Q: An arginine on one of the target's helices meets two acidic side chains from a 66-residue minibinder. The target is the small oxygenase component of a bacterial salicylate 5-hydroxylase.

Target sequence: MNAFANELNRPYPLYRPCRLDRATALRLRLEIETFNADYCAVLDDGLIEQWPDFFTRDALYRVTSRENADLNMPVGLIYAQGRNMMHDRAVAISRTQMFAPRYNLHLISNTRVIDESSDGIITAQANFMLLQTLVEGPTTTHMAGTYHDRFQRVDGVLLLLERQVIYDSTLIANDLVFPL

Starting binder: MRINVVKISTDEEREITEEELKEMIKSAKEVNLVGHLKDPKDGTDIIALLIFMKDGTSYVAFIWKN

Predicted starting complex, target first:
């Protein structure tokens, strides 16, 4: 047993195999991949004020480094509890676009469905990469990491109850403007 | 140092002093970094902060650094 693993008070564990039957897992994976494609398209097209609509009213959105998440530290790059905080962040970001316009491209891959609870909460993971192109600059890999998600159906619509974005950089990205 | 504050709910913008900003931050429930930007007119560094007040109001502050 790894001594470092014993010290981690983790909201997101190491590898967990899927606990669902194959047909259910495949159906949910396709549904989540469709959700993520729409999520990325909205963000990449700059429709940031639509971003909170992907979440339930009281959803948790958190962006933190892998080191902070592994240590369960209370500080992250972004923290929003509930749609109202997400909306306020979306408005704030919209007010910044004139200062440093850029093109974002989210790539989400390796979607894994882990479990569905008796009350319908779906646990899933995915990898993400954010490419960024500044005006008059090259395209760069800005961020990479994992999503740790819980989904809930509300009136037949799949929404995020929780998205924890865990990025692998050891540096704090102090120029990050857009949601991941 | 120039500081502009925008109230999120109303989109009302006003310039404030450094002392006023310190008081807003001191009384805030939470302050989040939005970004570190450059003014396109002259390249001046700008810090954007999202300030959540305890009464539920929210502001974005833009701070031009000399």
């Amino acid at each position: 047993m790894n001594a470092f693993a014993n010290e981690l008070n983790r909201p997101y564990p190491l590898y967990r195999p899927c606990r669902l039957d194959r047909a259910t897992a495949l159906r949910l994976r396709l549904e989540i991949e469709t959700f993520n494609a729409d999520y990325c398209a909205v963000l990449d097209d700059g429709l940031i004020e639509q971003w909170p609509d992907f979440f339930t009213r009281d959803a948790l959105y958190r962006v933190t480094s892998r080191e902070n998440a592994d240590l369960n530290m209370p500080v992250g790059l972004i923290y929003a509890q509930g749609r109202n905080m997400m909306h306020d962040r979306a408005v704030a970001i919209s007010r910044t676009q004139m200062f440093a316009p850029r093109y974002n491209l989210h790539l989400i891959s390796n979607t894994r469905v882990i479990d569905e609870s008796s009350d319908g909460i779906i646990t899933a993971q995915a990898n993400f990469m954010l490419l960024q192109t500044l005006v008059e600059g090259p395209t760069t890999t800005h961020m990479a990491g994992t999503y740790h998600d819980r989904f809930q159906r509300v009136d037949g619509v799949l929404l995020l109850l929780e998205r924890q974005v865990i990025y692998d950089s050891t540096l704090i990205a102090n120029d990050l403007v857009f949601p991941l | 140092m120039r500081i502009n504050v925008v109230k999120i709910s109303t989109d009302e913008e006003r310039e404030i002093t450094e002392e006023e900003l310190k008081e807003m931050i001191k009384s805030a429930k939470e302050v989040n970094l939005v970004g570190h930007l450059k003014d396109p007119k002259d390249g001046t560094d700008i810090i954007a902060l999202l300030i959540f007040m305890k009464d539920g109001t929210s502001y974005v502050a833009f701070i031009w650094k000399n």

What kind of evidence is there?

A: Every structure and every verdict on binding here comes from computation, not from experiment. That arginine is target Arg95, and its partners are binder Asp11 and Glu13. Each mutant is compared with the current lead, initially the starting binder.

Q: What does binder Ile46 to Leu do?

A: Predicted affinity holds steady. On the fourth strand, isoleucine rests against target Phe99, while leucine finds no lasting partner. That contact seems dispensable.

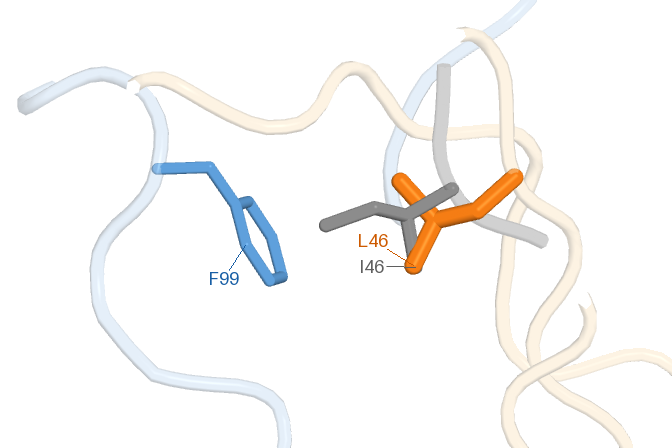
Ile46 to Leu beside target Phe99, with the old side chain gray, the new one orange and target residues blue. The close-ups each come from a single predicted structure, whose polar contacts are dashed; the text counts only contacts that most of the models share.

Q: And Gly35 to Val, on the binder's third strand?

A: There is no real change in predicted affinity. Glycine only grazes target Leu176 and Val177, whereas valine packs against Thr96 and Val177. Binder Leu37 loses target Thr96 and binder Pro40 loses Phe99, perhaps cancelling the gain.

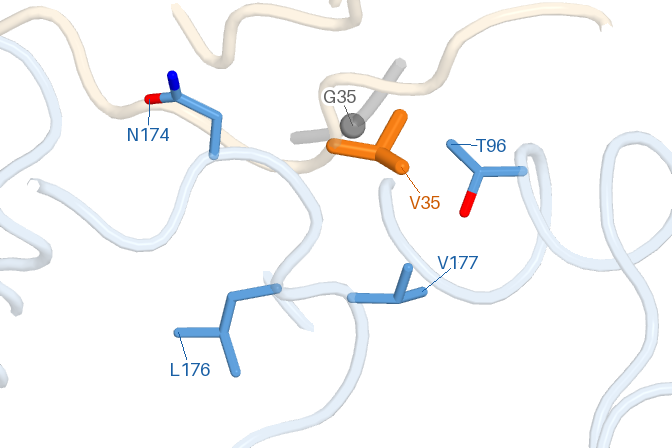
Gly35 to Val with target Thr96, Asn174, Leu176 and Val177.

Q: What about Val6 to Met together with Pro40 to Leu?

A: Predicted affinity stays level. Methionine on the first strand only brushes target Arg95, where valine packs, and the loop leucine gives up proline's contact with Phe99. Hydrogen bonds to target Tyr79 and Arg89 disappear, but new packing on Ala92 and Met98 may compensate.

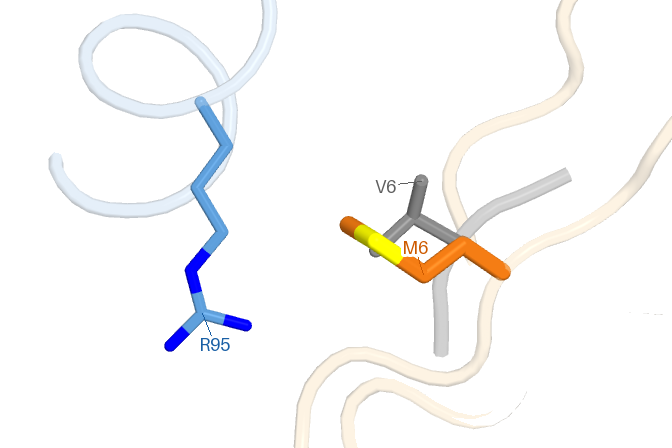
Val6 to Met near target Arg95.

Q: Suppose Glu13 to Trp accompanies Ile46 to Leu?

A: The pair leaves predicted affinity about the same. Tryptophan on the second strand forfeits the salt bridge and hardly reaches target Arg95, while leucine this time keeps the Phe99 contact. Binder Asp11 may supply enough opposing charge.

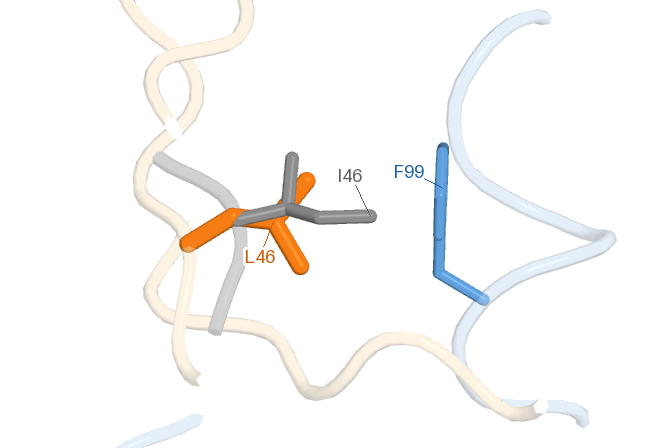
Ile46 to Leu next to target Phe99.

Q: How does Val34 to Ser fare?

A: Predicted affinity is essentially unchanged. This third-strand position trades packing on target Ala92 and Ile93 for a hydrogen bond to Thr96 and a backbone pairing with Val177. Polar bonds appear to substitute for buried hydrophobic surface.

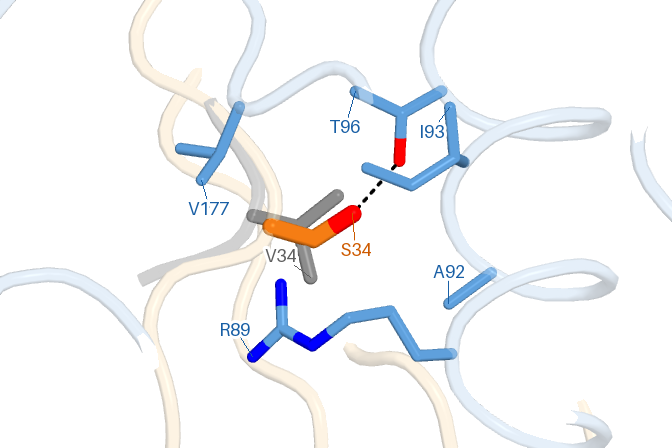
Val34 to Ser among target Arg89, Ala92, Ile93, Thr96 and Val177.

Q: And Phe52 to Tyr, on the fourth strand?

A: Again, predicted affinity barely moves. Phenylalanine lies against target Met85 and Asp88. Tyrosine keeps Met85 and hydrogen-bonds to its backbone but loses Asp88, apparently an even exchange.

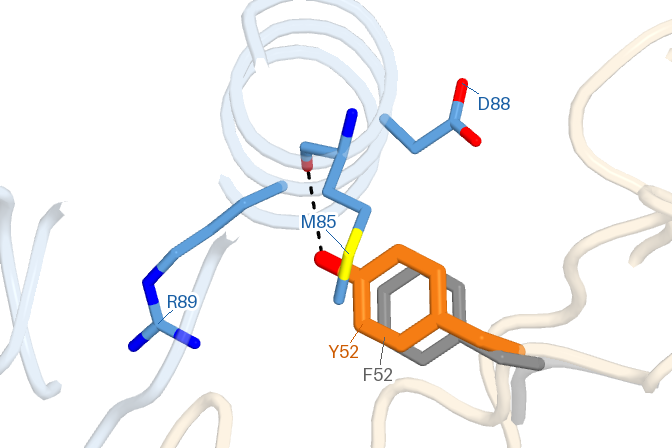
Phe52 to Tyr with target Met85, Asp88 and Arg89.

Q: What happens with Leu50 to Ile plus Phe62 to Ile?

A: The mutant matches the current lead in predicted affinity. Fourth-strand position 50 switches from target Arg89 to Asp88 and Ala92. On the fifth strand, the ring at 62 spans Arg95, Thr96 and Phe99, but the smaller isoleucine reaches only Thr96. The separate effects are unknown.

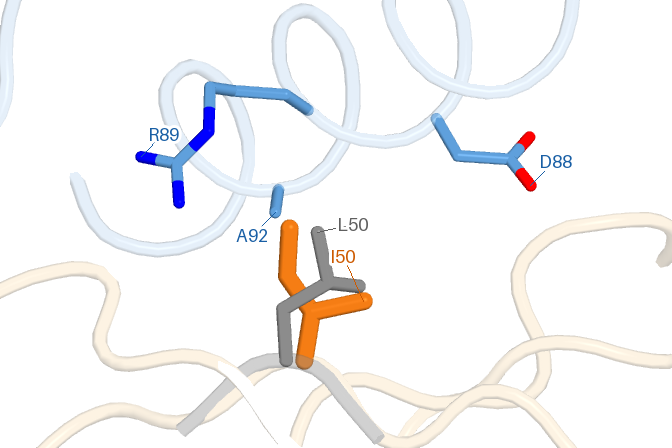
Leu50 to Ile with target Asp88, Arg89 and Ala92.

Q: What about Phe62 to Tyr?

A: Predicted affinity increases, and this mutant becomes the current lead. The ring lets go of target Arg95 but still packs on Thr96 and Phe99, and a hydrogen bond to Thr96 forms. Tyrosine probably suits this patch because it offers both a hydroxyl for the threonine and a ring for the phenylalanine.

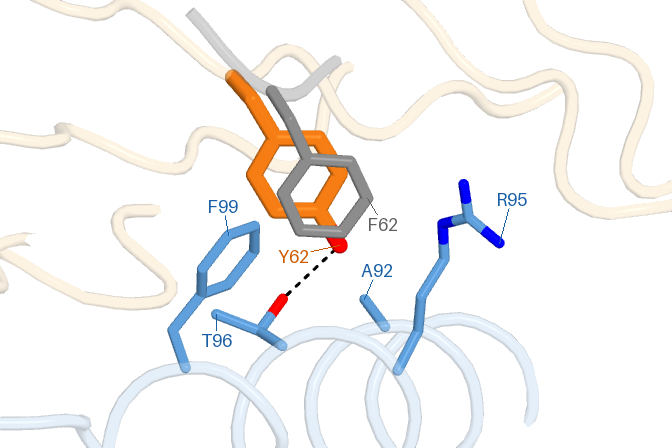
Phe62 to Tyr with target Ala92, Arg95, Thr96 and Phe99.

Q: And Val60 to Ile, on the same strand?

A: Predicted affinity decreases, so valine stays. Both residues sit on target Ala92, but the binder shifts position. Despite new hydrogen bonds to Arg89 and Thr96, binder Val6 and Glu13 disengage from Arg95, and binder Ile8 from Ala92. The extra carbon may be awkward to accommodate in this design.

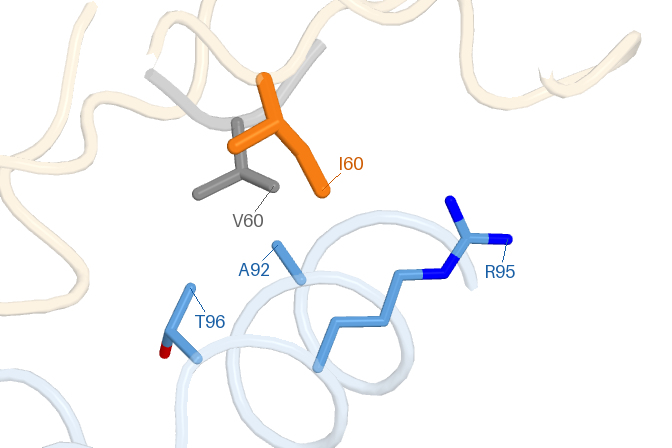
Val60 to Ile with target Ala92, Arg95 and Thr96.

Q: What does Asp11 to Gly do?

A: It makes little difference to predicted affinity. The second strand loses a salt bridge to target Arg95, which glycine scarcely contacts. Binder Glu13 remains, suggesting that one acid can suffice.

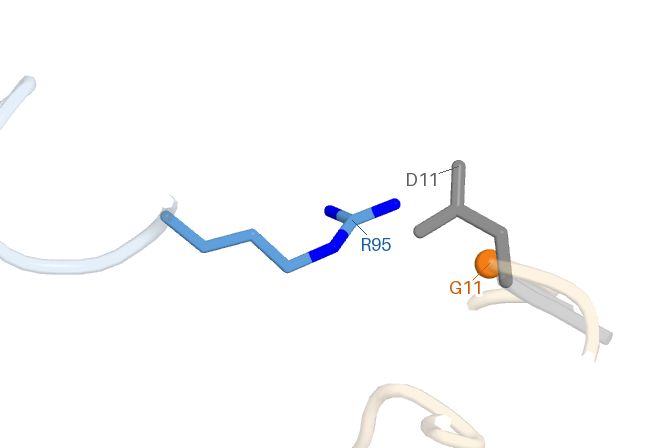
Asp11 to Gly near target Arg95.

Q: How about Ser27 to Asn with Asn32 to Gln?

A: Together they increase predicted affinity, and both carry forward. Position 27, on the binder's helix, has no persistent target contact either way. On the third strand, Asn32 packs on target Ile78 and hydrogen-bonds to the Tyr79 backbone. Glutamine drops the packing, keeps that bond and adds one to Arg89. Its longer reach is a plausible cause, though neither substitution appears alone.

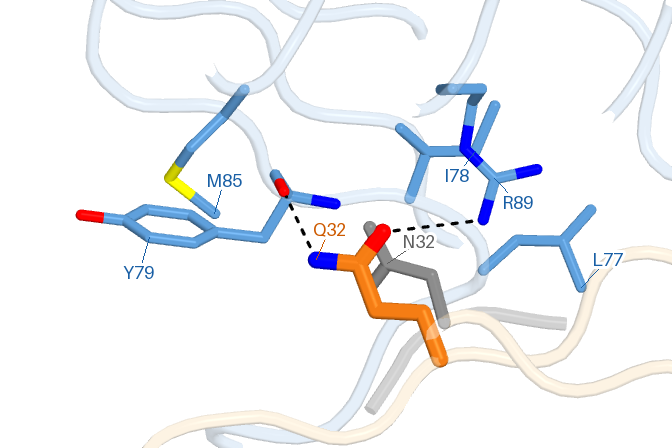
Asn32 to Gln with target Leu77, Ile78, Tyr79, Met85 and Arg89.

Q: And Glu30 to Ala with Gly35 to Asn, both on the third strand?

A: Predicted affinity decreases sharply, and neither is kept. Position 30 goes from grazing target Tyr79 to grazing Met85. Unlike glycine, Asn35 packs on Thr96 and Val177 and hydrogen-bonds to Thr96. However, binder Val34 and His36 lose their backbone pairing with target Val177 and Asp175, which may explain the drop. Valine at 35 is tolerated in the starting binder, so size alone is a doubtful explanation, and Ala30 may contribute.

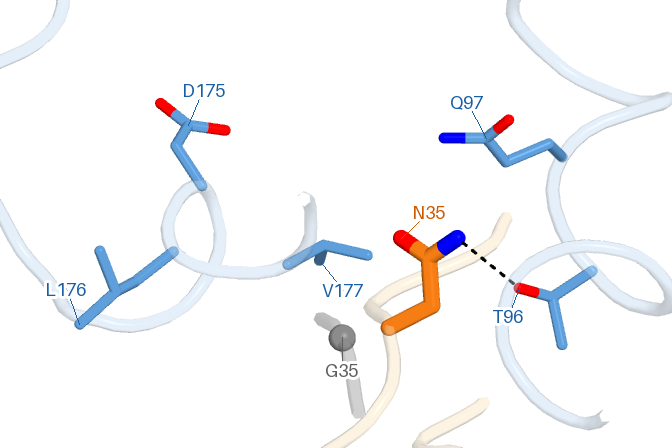
Gly35 to Asn with target Thr96, Gln97, Asp175, Leu176 and Val177.

Q: What about the neighboring His36 to Arg?

A: Predicted affinity remains comparable. Arginine loses histidine's packing and backbone bond with target Asn174, but the backbone bond to Asp175 survives. That bond may matter more than the side chain.

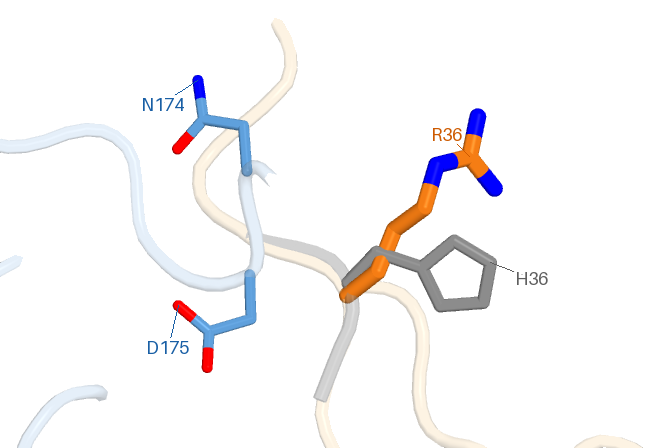
His36 to Arg beside target Asn174 and Asp175.

Q: What does Val60 to Ile do in the current lead?

A: Here predicted affinity increases, and isoleucine is adopted. It extends valine's packing on target Ala92 to Arg95, although binder Leu37 loses Phe99. Only Asn27 and Gln32 distinguish this mutant from the earlier Ile60 one, so they may help seat the binder in a way that accommodates the larger residue.

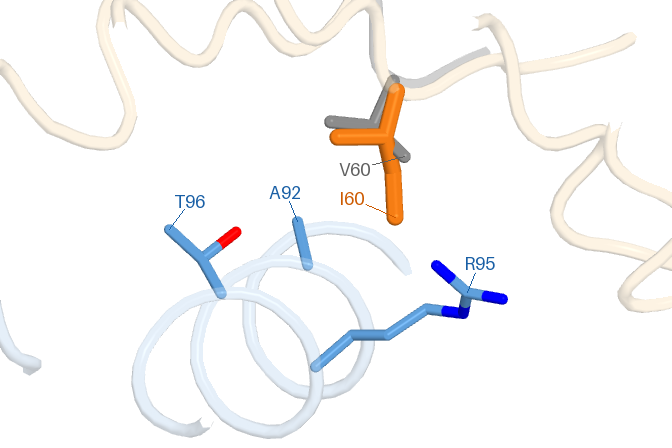
Val60 to Ile alongside target Ala92, Arg95 and Thr96.

Q: And Ile8 to Val, in a binder loop?

A: The result is a decrease in predicted affinity, so isoleucine remains. Both residues contact target Asp88 and Val91, but binder Ile60 loses Arg95. The shorter side chain may support the surrounding packing less well.

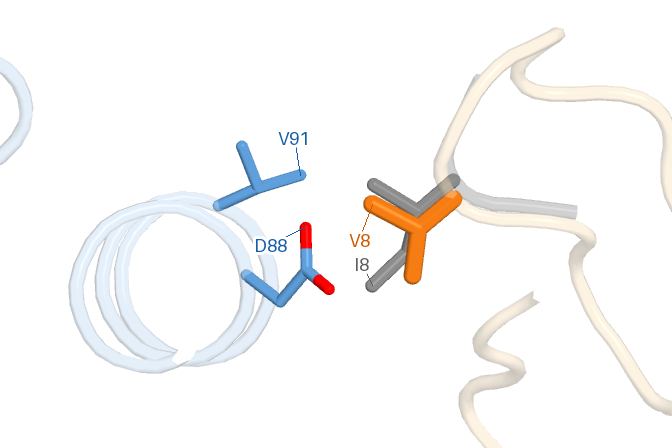
Ile8 to Val with target Asp88 and Val91.

Q: Which design is best overall?

A: The one combining Ser27 to Asn, Asn32 to Gln, Val60 to Ile and Phe62 to Tyr. Its predicted affinity is far above the starting binder's, and its interface is modelled with confidence.

Final binder: MRINVVKISTDEEREITEEELKEMIKNAKEVQLVGHLKDPKDGTDIIALLIFMKDGTSYIAYIWKN

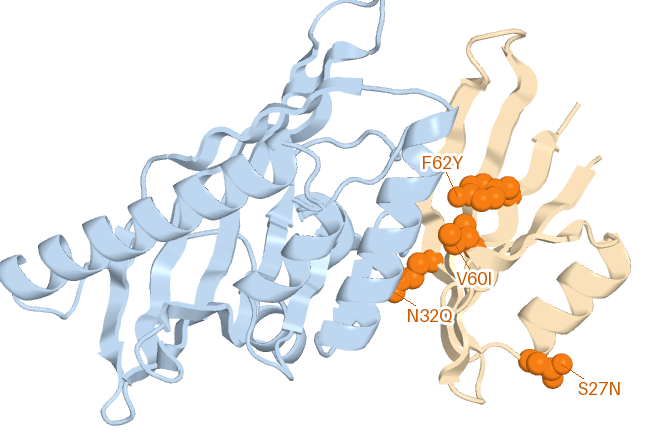
The final complex, with the target pale blue, the binder pale orange and side chains that differ from the start as orange spheres.

Q: What does this target want from a binder?

A: The predictions favor a sheet that covers the target's helical surface with mostly hydrophobic side chains. That means isoleucine at binder position 8 against Asp88 and Val91, tyrosine at 62 for Thr96 and Phe99, and isoleucine at 60 over Ala92 and Arg95, provided Asn27 and Gln32 are present.

They also favor polar anchors: glutamine at 32 bridging target Tyr79 and Arg89, and backbone pairing from binder 34 and 36 to target Val177 and Asp175. Either acid facing Arg95 seems replaceable, though no mutant lacks both, and binder positions 34, 36, 46 and 52 tolerate the alternatives tried.

They argue against shortening Ile8, combining Ala30 with Asn35, and adding side-chain contacts at the expense of that backbone pairing.